An arginine in a target loop, followed by two glycines, is the landmark of this site on the Hypervirulence associated protein TUDOR domain-containing protein from Agaricineae. The binder is an antibody Fv. All structures and binding outcomes here are computed, not measured.

Target: MPAEVKDKDGVPIHVGDTVSNRARGGKQVGKVSAIVTTEEEAAEREVGHPPKVLFGDQHGHHVAHYPPTVIHGDNPFK

Starting design: VH: QVQLVQSGAEVKKPGSSVKVSCKASGGSSSNEYYEYSWVRQAPGQGLEWMGGISNSYGTPNYAQKFQGRVTITADESTSTAYMELSSLRSEDTAVYYCARSGADLGYVVWGQGTTVTVSS VL: DIQMTQSPSSVSTSVGDRVTITCRASQDILPLLAWYQQKPGKAPKLLIYDGKYLKSGVPSRFSGSGSGTDFTLTISTLQPEDFATYYCQQGLGETWTFGGGTKVDIK

Structure prediction before any mutation:
């Protein structure tokens, strides 16, 4: 059973949640497509080391973020 | 593996501007997120981040020290990032590096550096 | 923004010694810290990322630890090629901040 992963505010993250992060000159926003919590899965997906939250951003770029760097919702500036 | 090749050394007079290029080659996927950073190092000194730009936003961000003097751009069609520093002073003499990374630093790649000398 | 305080600024040491370098962040940066080695005339070389993960090809005598605000780079048994300057870097958020550097010199 993978450990519960939480956003910057301690809110549990689930697949399908909308998350966002601050980035250079703006933000990235997307719906969580996967939560990676094991080294085996991280290796299979080529996303470094767990834990990772995966989403496609609003520009079509795929990212894998350390969970406490994202927040729920589409406005990471609040 | 991505390689970053920077433009050649420059000798500039005080008050002028310099524009350094950083060309990426080697196969990254068009769907991957990445960022360019510009970092300088004066002789005998440490590393100083100047600013950066990503492929998702088009709007750069700058360290406060350089706000108003630095312009960072990228041209996706040529895989080239640029950093322009205006109103040059002798204390701007440094090696200027570009670096490219993904969302985390584990995949960072550095250019070879560009020496800019500002002298009268 | 986030300040990185690196210490010591220099160390005079011998081959075979254990070397410890520390960085302290002015605020919580999670484990999102990198360590670099730099030799004169060369670009920085990544050693450690996310506080503890060794970059591929870096010898196992290098290790990193810490999270939050206090981070350590350790060279367990210094080799001749390890005489260099070392920098920490935070990568949380939109900016990069480097520590002031630690020059590791032969005694």
């Amino acid at each position: 059973m993978p450990a519960e992963v939480k956003d910057k505010d301690g809110v549990p993250i689930h697949v399908g949640d909308t998350v966002s992060n601050r980035a250079r000159g703006g933000k990235q926003v997307g719906k969580v497509s996967a939560i990676v919590t094991t080294e085996e899965e991280a290796a299979e997906r080529e996303v470094g080391h767990p834990p990772k939250v995966l989403f496609g951003d609003q520009h079509g770029h795929h990212v894998a973020h350390y969970p406490p760097t994202v927040i729920h919702g589409d406005n990471p500036f609040k | 593996q991505v390689q970053l090749v920077q433009s050649g050394a420059e000798v500039k007079k005080p008050g002028s501007s310099v524009k350094v290029s950083c060309k990426a080659s080697g196969g990254s996927s068009s769907n991957e997120y990445y960022e360019y950073s510009w970092v300088r190092q004066a002789p005998g000194q440490g590393l100083e981040w100047m600013g950066g730009i990503s492929n998702s936003y088009g709007t750069p961000n700058y360290a406060q020290k350089f706000q108003g003097r630095v312009t960072i751009t990228a041209d996706e069609s040529t895989s080239t990032a640029y950093m322009e520093l205006s109103s040059l002073r002798s204390e701007d003499t440094a090696v200027y590096y570009c670096a490219r990374s993904g969302a985390d630093l584990g995949y960072v790649v550095w250019g070879q550096g560009t020496t800019v000398t500002v002298s009268s | 923004d986030i300040q990185m305080t690196q210490s010591p600024s220099s160390v005079s040491t011998s081959v075979g010694d254990r070397v410890t370098i520390t960085c302290r962040a002015s605020q919580d940066i999670l484990p999102l810290l990198a360590w670099y080695q730099q030799k004169p005339g060369k670009a920085p070389k990544l050693l450690i990322y996310d506080g503890k993960y060794l970059k591929s090809g870096v010898p196992s005598r290098f290790s990193g630890s810490g999270s939050g605000t206090d981070f350590t780079l350790t060279i367990s048994t210094l080799q001749p090629e390890d005489f260099a300057t070392y920098y920490c870097q935070q990568g949380l958020g939109e900016t990069w901040t480097f520590g002031g550097g630690t020059k590791v010199d032969i005694k």

Binder residues are marked heavy or light, and all others belong to the target. Numbering runs sequentially along each chain and follows no antibody scheme. The landmark is R24, which begins in a salt bridge with heavy E35. Each round modifies the running best, initially the starting design, and its changes are kept only if they improve on it.

Round 1. Are heavy E32→S, heavy D104→N and light G91→L favourable or unfavourable for binding?

Result: Strongly unfavourable, by prediction. Losing the charge at heavy 104 removes its salt bridge to K52, although light D50 picks up that lysine. Heavy Y36 and S37 lose their hydrogen bonds to R24. The new serine only grazes the target, and the leucine finds no steady partner.

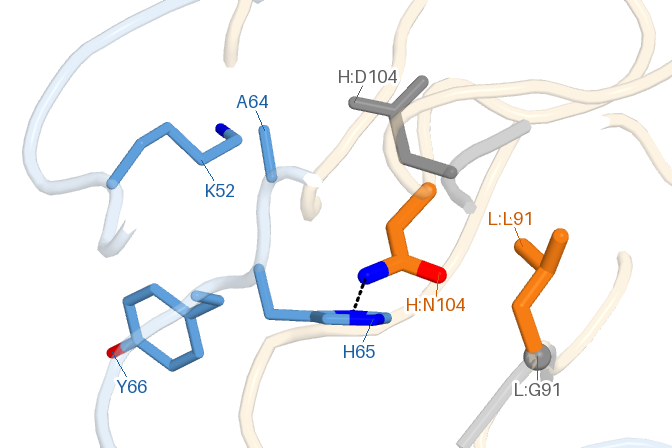
Heavy D104→N and light G91→L with target K52 and Y66, old side chains in gray, new ones in orange and target residues in blue. Only one of the repeated predictions is pictured each time, with dashes for its possible hydrogen bonds; the text follows the consensus of the predictions, so the two can differ.

Round 2. Rate heavy E32→S with light E94→D and light W96→A: helps, hurts, or neutral?

Result: It is predicted to hurt badly. The shorter light D94 keeps the salt bridge to R22 but stops packing against it, and heavy Y36 and S37 again release R24. Heavy E32→S is common to both setbacks, though its faint contacts offer no explanation.

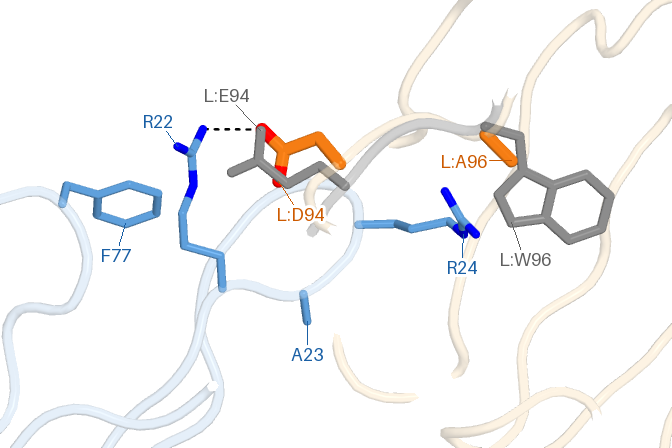
Light E94→D and light W96→A with target R22 and R24.

Round 3. If heavy Y33→M, heavy S37→I and heavy N61→Q were made, would binding suffer?

Result: Yes, binding is expected to suffer. Methionine keeps the tyrosine's contact with V63 and adds a backbone hydrogen bond to H62, but gives up Q28. Isoleucine lacks the hydroxyl that bonded to R24, and heavy Y36 loses its bond there too. Heavy Q61 still rests against R24.

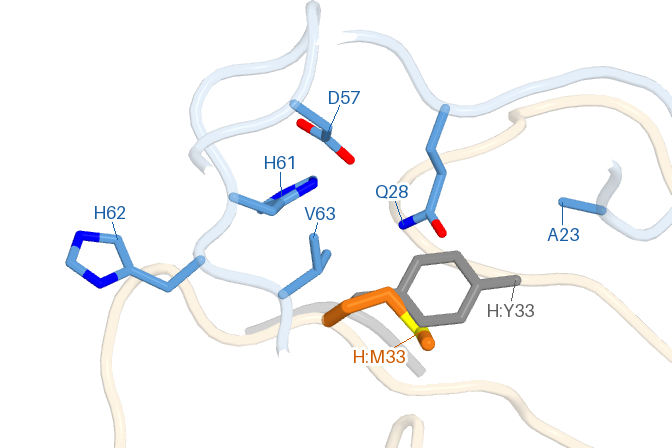
Heavy Y33→M with target Q28, H62 and V63.

Round 4. Consider heavy Y33→F, heavy Y107→H and light D50→L. Worth it?

Result: Probably not; binding is predicted to fall. Phenylalanine preserves the packing on Q28 and V63, and the other two positions were only marginally in contact, so the contacts leave the drop unexplained. Removing an acid near the positive K52 may contribute.

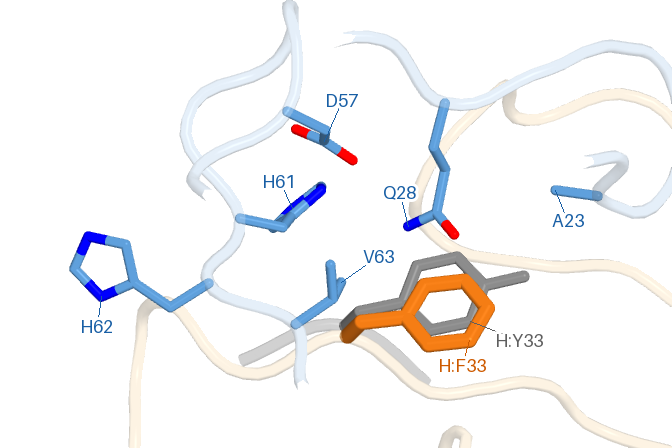
Heavy Y33→F with target Q28 and V63.

Round 5. Are heavy S101→D, heavy A103→D and light E94→D bad news for binding?

Result: No, the prediction is good news. In CDR-H3, heavy D103 packs against V63 and A64 and hydrogen-bonds to the A64 backbone, where alanine hardly reached. Light D94 trades its R22 salt bridge for packing on A23 and R24, while heavy D101 has no steady contact. The new hold on A64 plausibly helps, but no change is isolated. All three enter the running best.

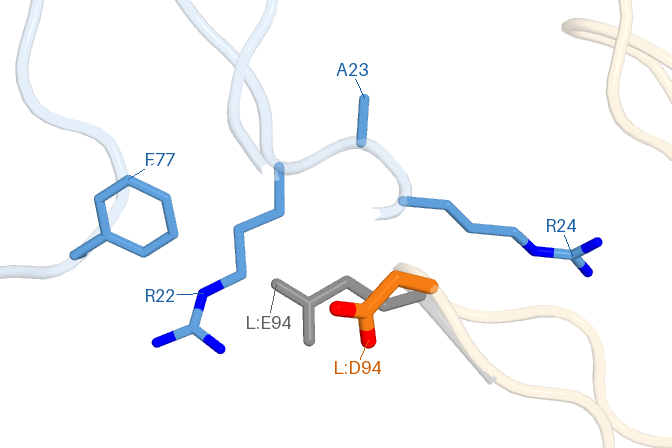
Light E94→D with target R22, A23 and R24.

Round 6. Do heavy E32→P, heavy S37→T and light D50→M reduce affinity?

Result: Yes, predicted affinity drops sharply. Threonine preserves the hydrogen bond to R24 and methionine gains packing on Y66, but heavy Y33 slips from H61 and heavy D103 from V63. With other contacts forming nearby, these losses do not readily explain so large a fall.

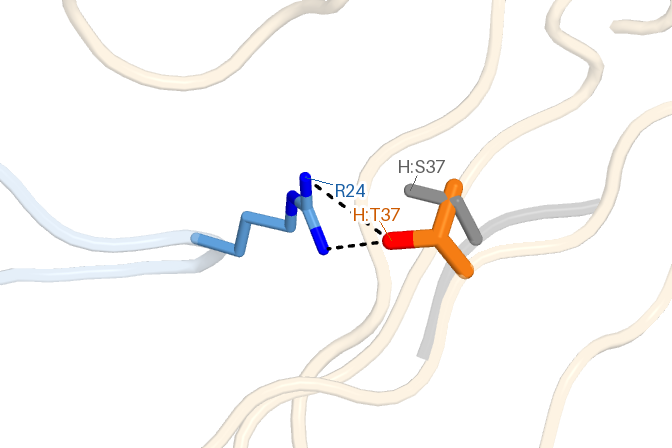
Heavy S37→T with target R24.

Round 7. Are heavy E32→D, heavy Y33→R and heavy D103→N favourable or unfavourable?

Result: Unfavourable for modelled binding. Arginine still reaches Q28 and V63 but lacks the tyrosine's contact with H61, and heavy N55 loses its hydrogen bond to that histidine. Heavy N103 holds A64 but not V63, and heavy D32 stays peripheral. A looser fit along this target strand may be the cost.

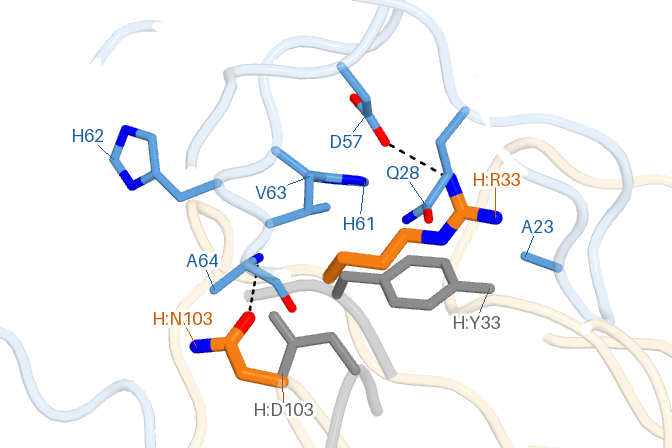
Heavy Y33→R and heavy D103→N with target Q28, H61, V63 and A64.

Round 8. Rate heavy E35→Y with heavy I53→W and heavy Y57→E: helps, hurts, or neutral?

Result: It hurts predicted binding. Heavy Y35 lies against R24 but cannot form a salt bridge, though heavy D101 supplies one. Heavy E57 covers less of the target than the tyrosine did and loses the backbone bonds to K27 and Q28. The tryptophan adds no lasting contact to compensate.

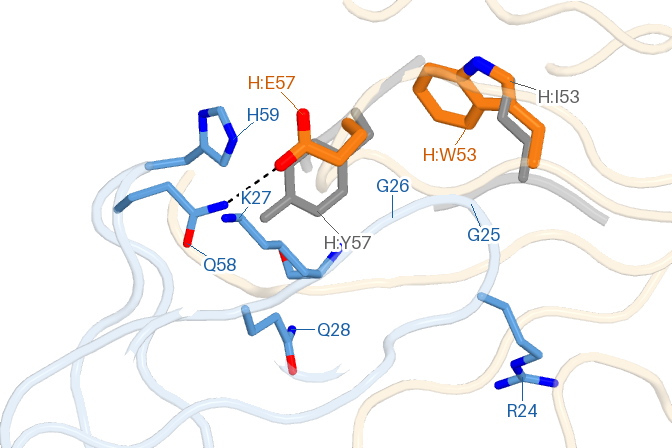
Heavy Y57→E and heavy I53→W with target G25, G26, K27 and Q58.

Round 9. If heavy T59→S, heavy P60→A and light P31→I were made, would binding suffer?

Result: No, binding is predicted to improve. In CDR-H2, serine hydrogen-bonds to the G25 backbone, where threonine simply packed, and heavy A60 brushes the same glycine. Light I31 sits against Y66 as proline did. Removing the prolines may let the loops settle more comfortably. All three changes are carried forward.

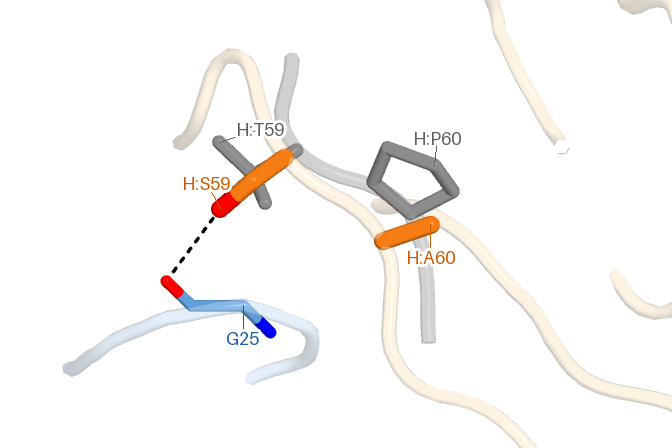
Heavy T59→S and heavy P60→A with target G25.

Round 10. Consider heavy G52→A, heavy Y107→F and light L32→P. Worth it?

Result: Probably not; predicted binding falls steeply. No reliable bound arrangement emerges, so the new contacts are unknown. Phenylalanine lacks the hydroxyl of heavy Y107, which was hydrogen-bonded to the G48 backbone. Alanine might crowd the space near R24, and proline might distort CDR-L1.

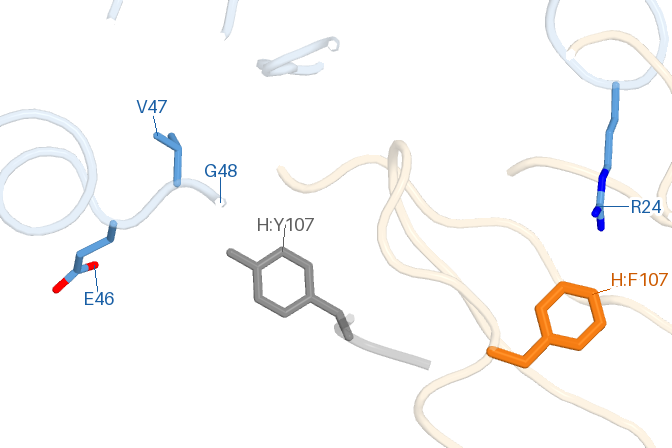
Heavy Y107→F, laid onto the earlier design's pose, with target E46, V47 and G48.

Round 11. Are light Y53→N, light L92→N and light D94→E bad news for binding?

Result: Yes, the prediction is bad news. Light N53 still meets H49, light N92 loses a faint contact with T69, and light E94 reaches R22 and bonds to R24 through its backbone. Heavy Y33 loses H61. The contacts give no clear cause, though a small amide may cover H49 less well than an aromatic ring.

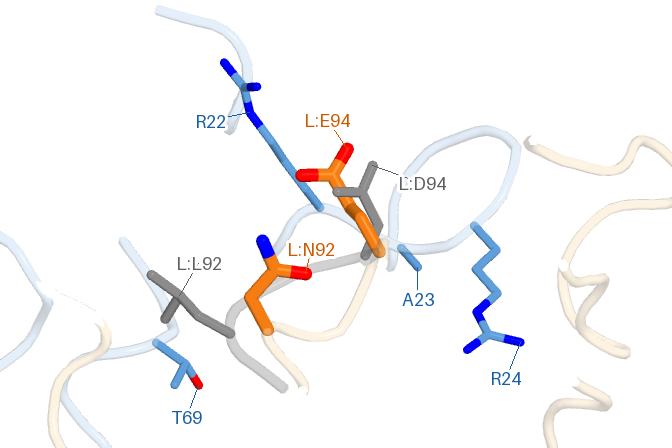
Light D94→E and light L92→N with target R22, R24 and T69.

Round 12. Do heavy D104→N, light G91→L and light W96→A reduce affinity?

Result: No, they raise predicted affinity, and all three join the running best. Heavy 104 exchanges its K52 salt bridge for a hydrogen bond to R24, and light 91, previously out of contact, bonds to R24 through its backbone. Heavy W49 and E35 gain contacts with that arginine as heavy Y36 and S37 release it. Light A96 only skims R24, but removing the tryptophan may make room for this rearrangement.

Each change appeared in a losing design in round 1 or 2. The difference could lie in combining them, in keeping heavy E32, or in the changes adopted since.

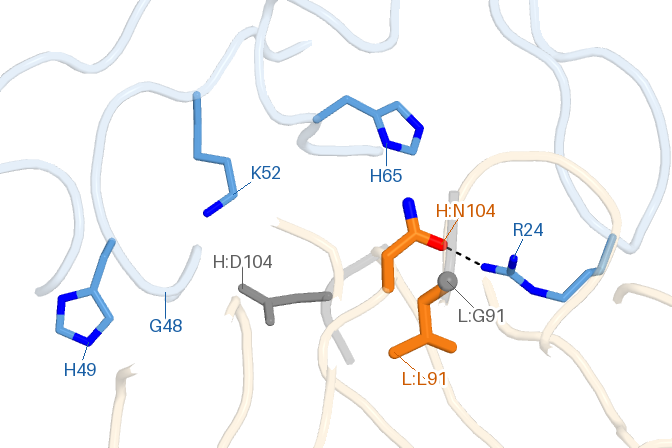
Heavy D104→N and light G91→L with target R24 and K52.

Round 13. Are heavy G52→E, heavy I53→S and light L92→Q favourable or unfavourable?

Result: Very unfavourable for computed binding. Heavy E52 gains a salt bridge to R24, but heavy W49 stops packing there and heavy E35 loses its bond to the R24 backbone. The serine and glutamine shed only slight contacts. An added charge pair apparently cannot repay disturbing the arginine's surroundings.

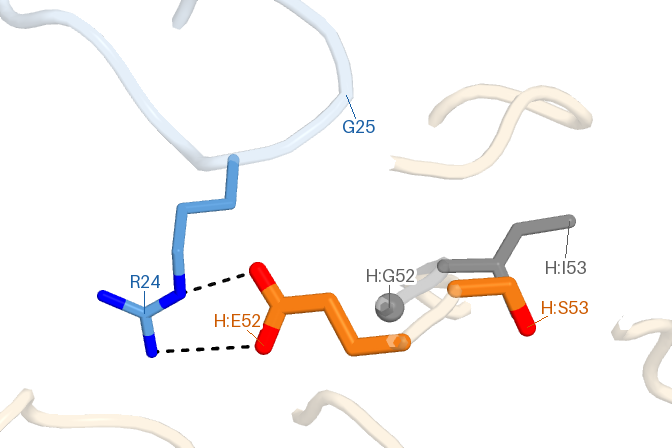
Heavy G52→E and heavy I53→S with target R24 and G25.

Round 14. Rate heavy S59→T with light L91→G and light D94→E: helps, hurts, or neutral?

Result: These reversions are predicted to hurt greatly. Light 91 loses its backbone bond to R24, and heavy E35 and N61 lose their bonds to the R24 backbone. Light E94 keeps the R22 salt bridge and heavy T59 gains a bond to G25, so suspicion falls on the glycine, whose flexibility may loosen CDR-L3.

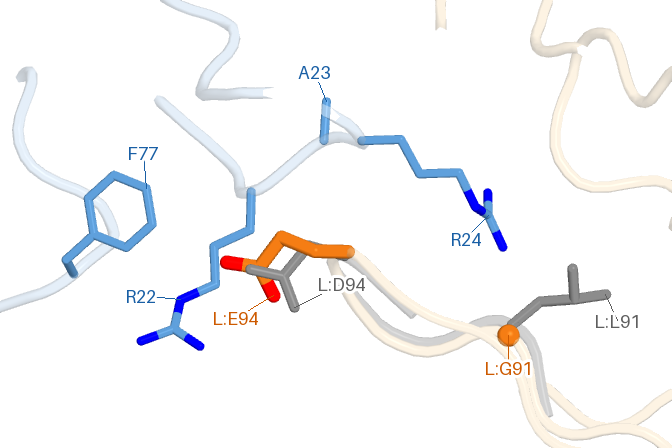
Light D94→E and light L91→G with target R22 and R24.

Round 15. If heavy Y33→W, heavy I53→Y and light L91→Y were made, would binding suffer?

Result: Yes, predicted binding suffers severely. Heavy W33 keeps Q28 and V63 but misses H61, heavy Y53 makes no steady contact, and light Y91 loses the backbone bond to R24. Heavy N61 and N104 also lose their bonds to that residue, suggesting that the extra bulk disrupts the fit around it.

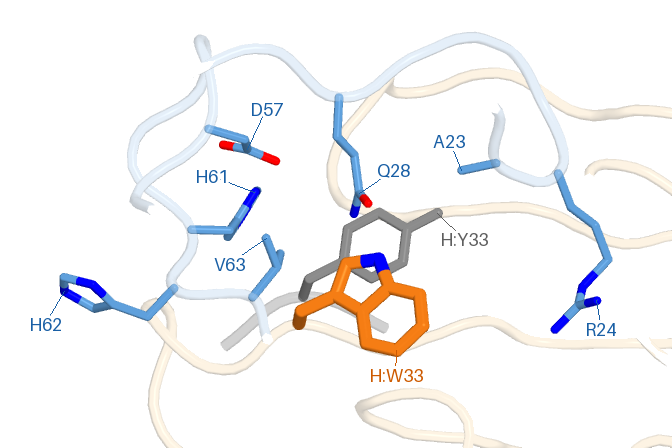
Heavy Y33→W with target Q28, H61 and V63.

The best design overall comes from round 12 and is predicted to bind far better than the start. It carries heavy T59→S, P60→A, S101→D, A103→D and D104→N, with light P31→I, G91→L, E94→D and W96→A.

Final design: VH: QVQLVQSGAEVKKPGSSVKVSCKASGGSSSNEYYEYSWVRQAPGQGLEWMGGISNSYGSANYAQKFQGRVTITADESTSTAYMELSSLRSEDTAVYYCARDGDNLGYVVWGQGTTVTVSS VL: DIQMTQSPSSVSTSVGDRVTITCRASQDILILLAWYQQKPGKAPKLLIYDGKYLKSGVPSRFSGSGSGTDFTLTISTLQPEDFATYYCQQLLGDTATFGGGTKVDIK

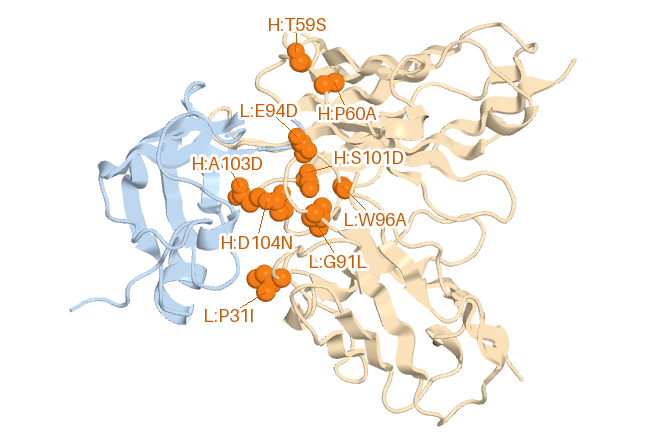
The whole final complex, with the target pale blue, the binder pale orange and side chains that differ from the start as orange spheres.

The predictions favour a binder that closely surrounds target R24, using an acid at heavy 35, an aromatic ring at heavy 49, amides at heavy 61 and 104, and backbone hydrogen bonds from light 91, 93 and 95. Leucine at light 91 fares well alongside a small residue at light 96.

Around that centre, they favour aspartates at light 94 and 50, facing R22 and K52, and at heavy 103, facing the A64 backbone. Tyrosine at heavy 33 spans Q28, H61 and V63, while the small polar heavy N55 and S56 bond to H61. Aliphatic side chains at light 30 and 31 cover Y66, and tyrosines at light 49 and 53 meet H49.

The predictions discourage enlarging heavy G52, replacing heavy E32, Y33 or I53, making light D50 hydrophobic, and lengthening light D94. Because changes always came in groups, each warning rests on combinations and cannot be pinned on one residue alone.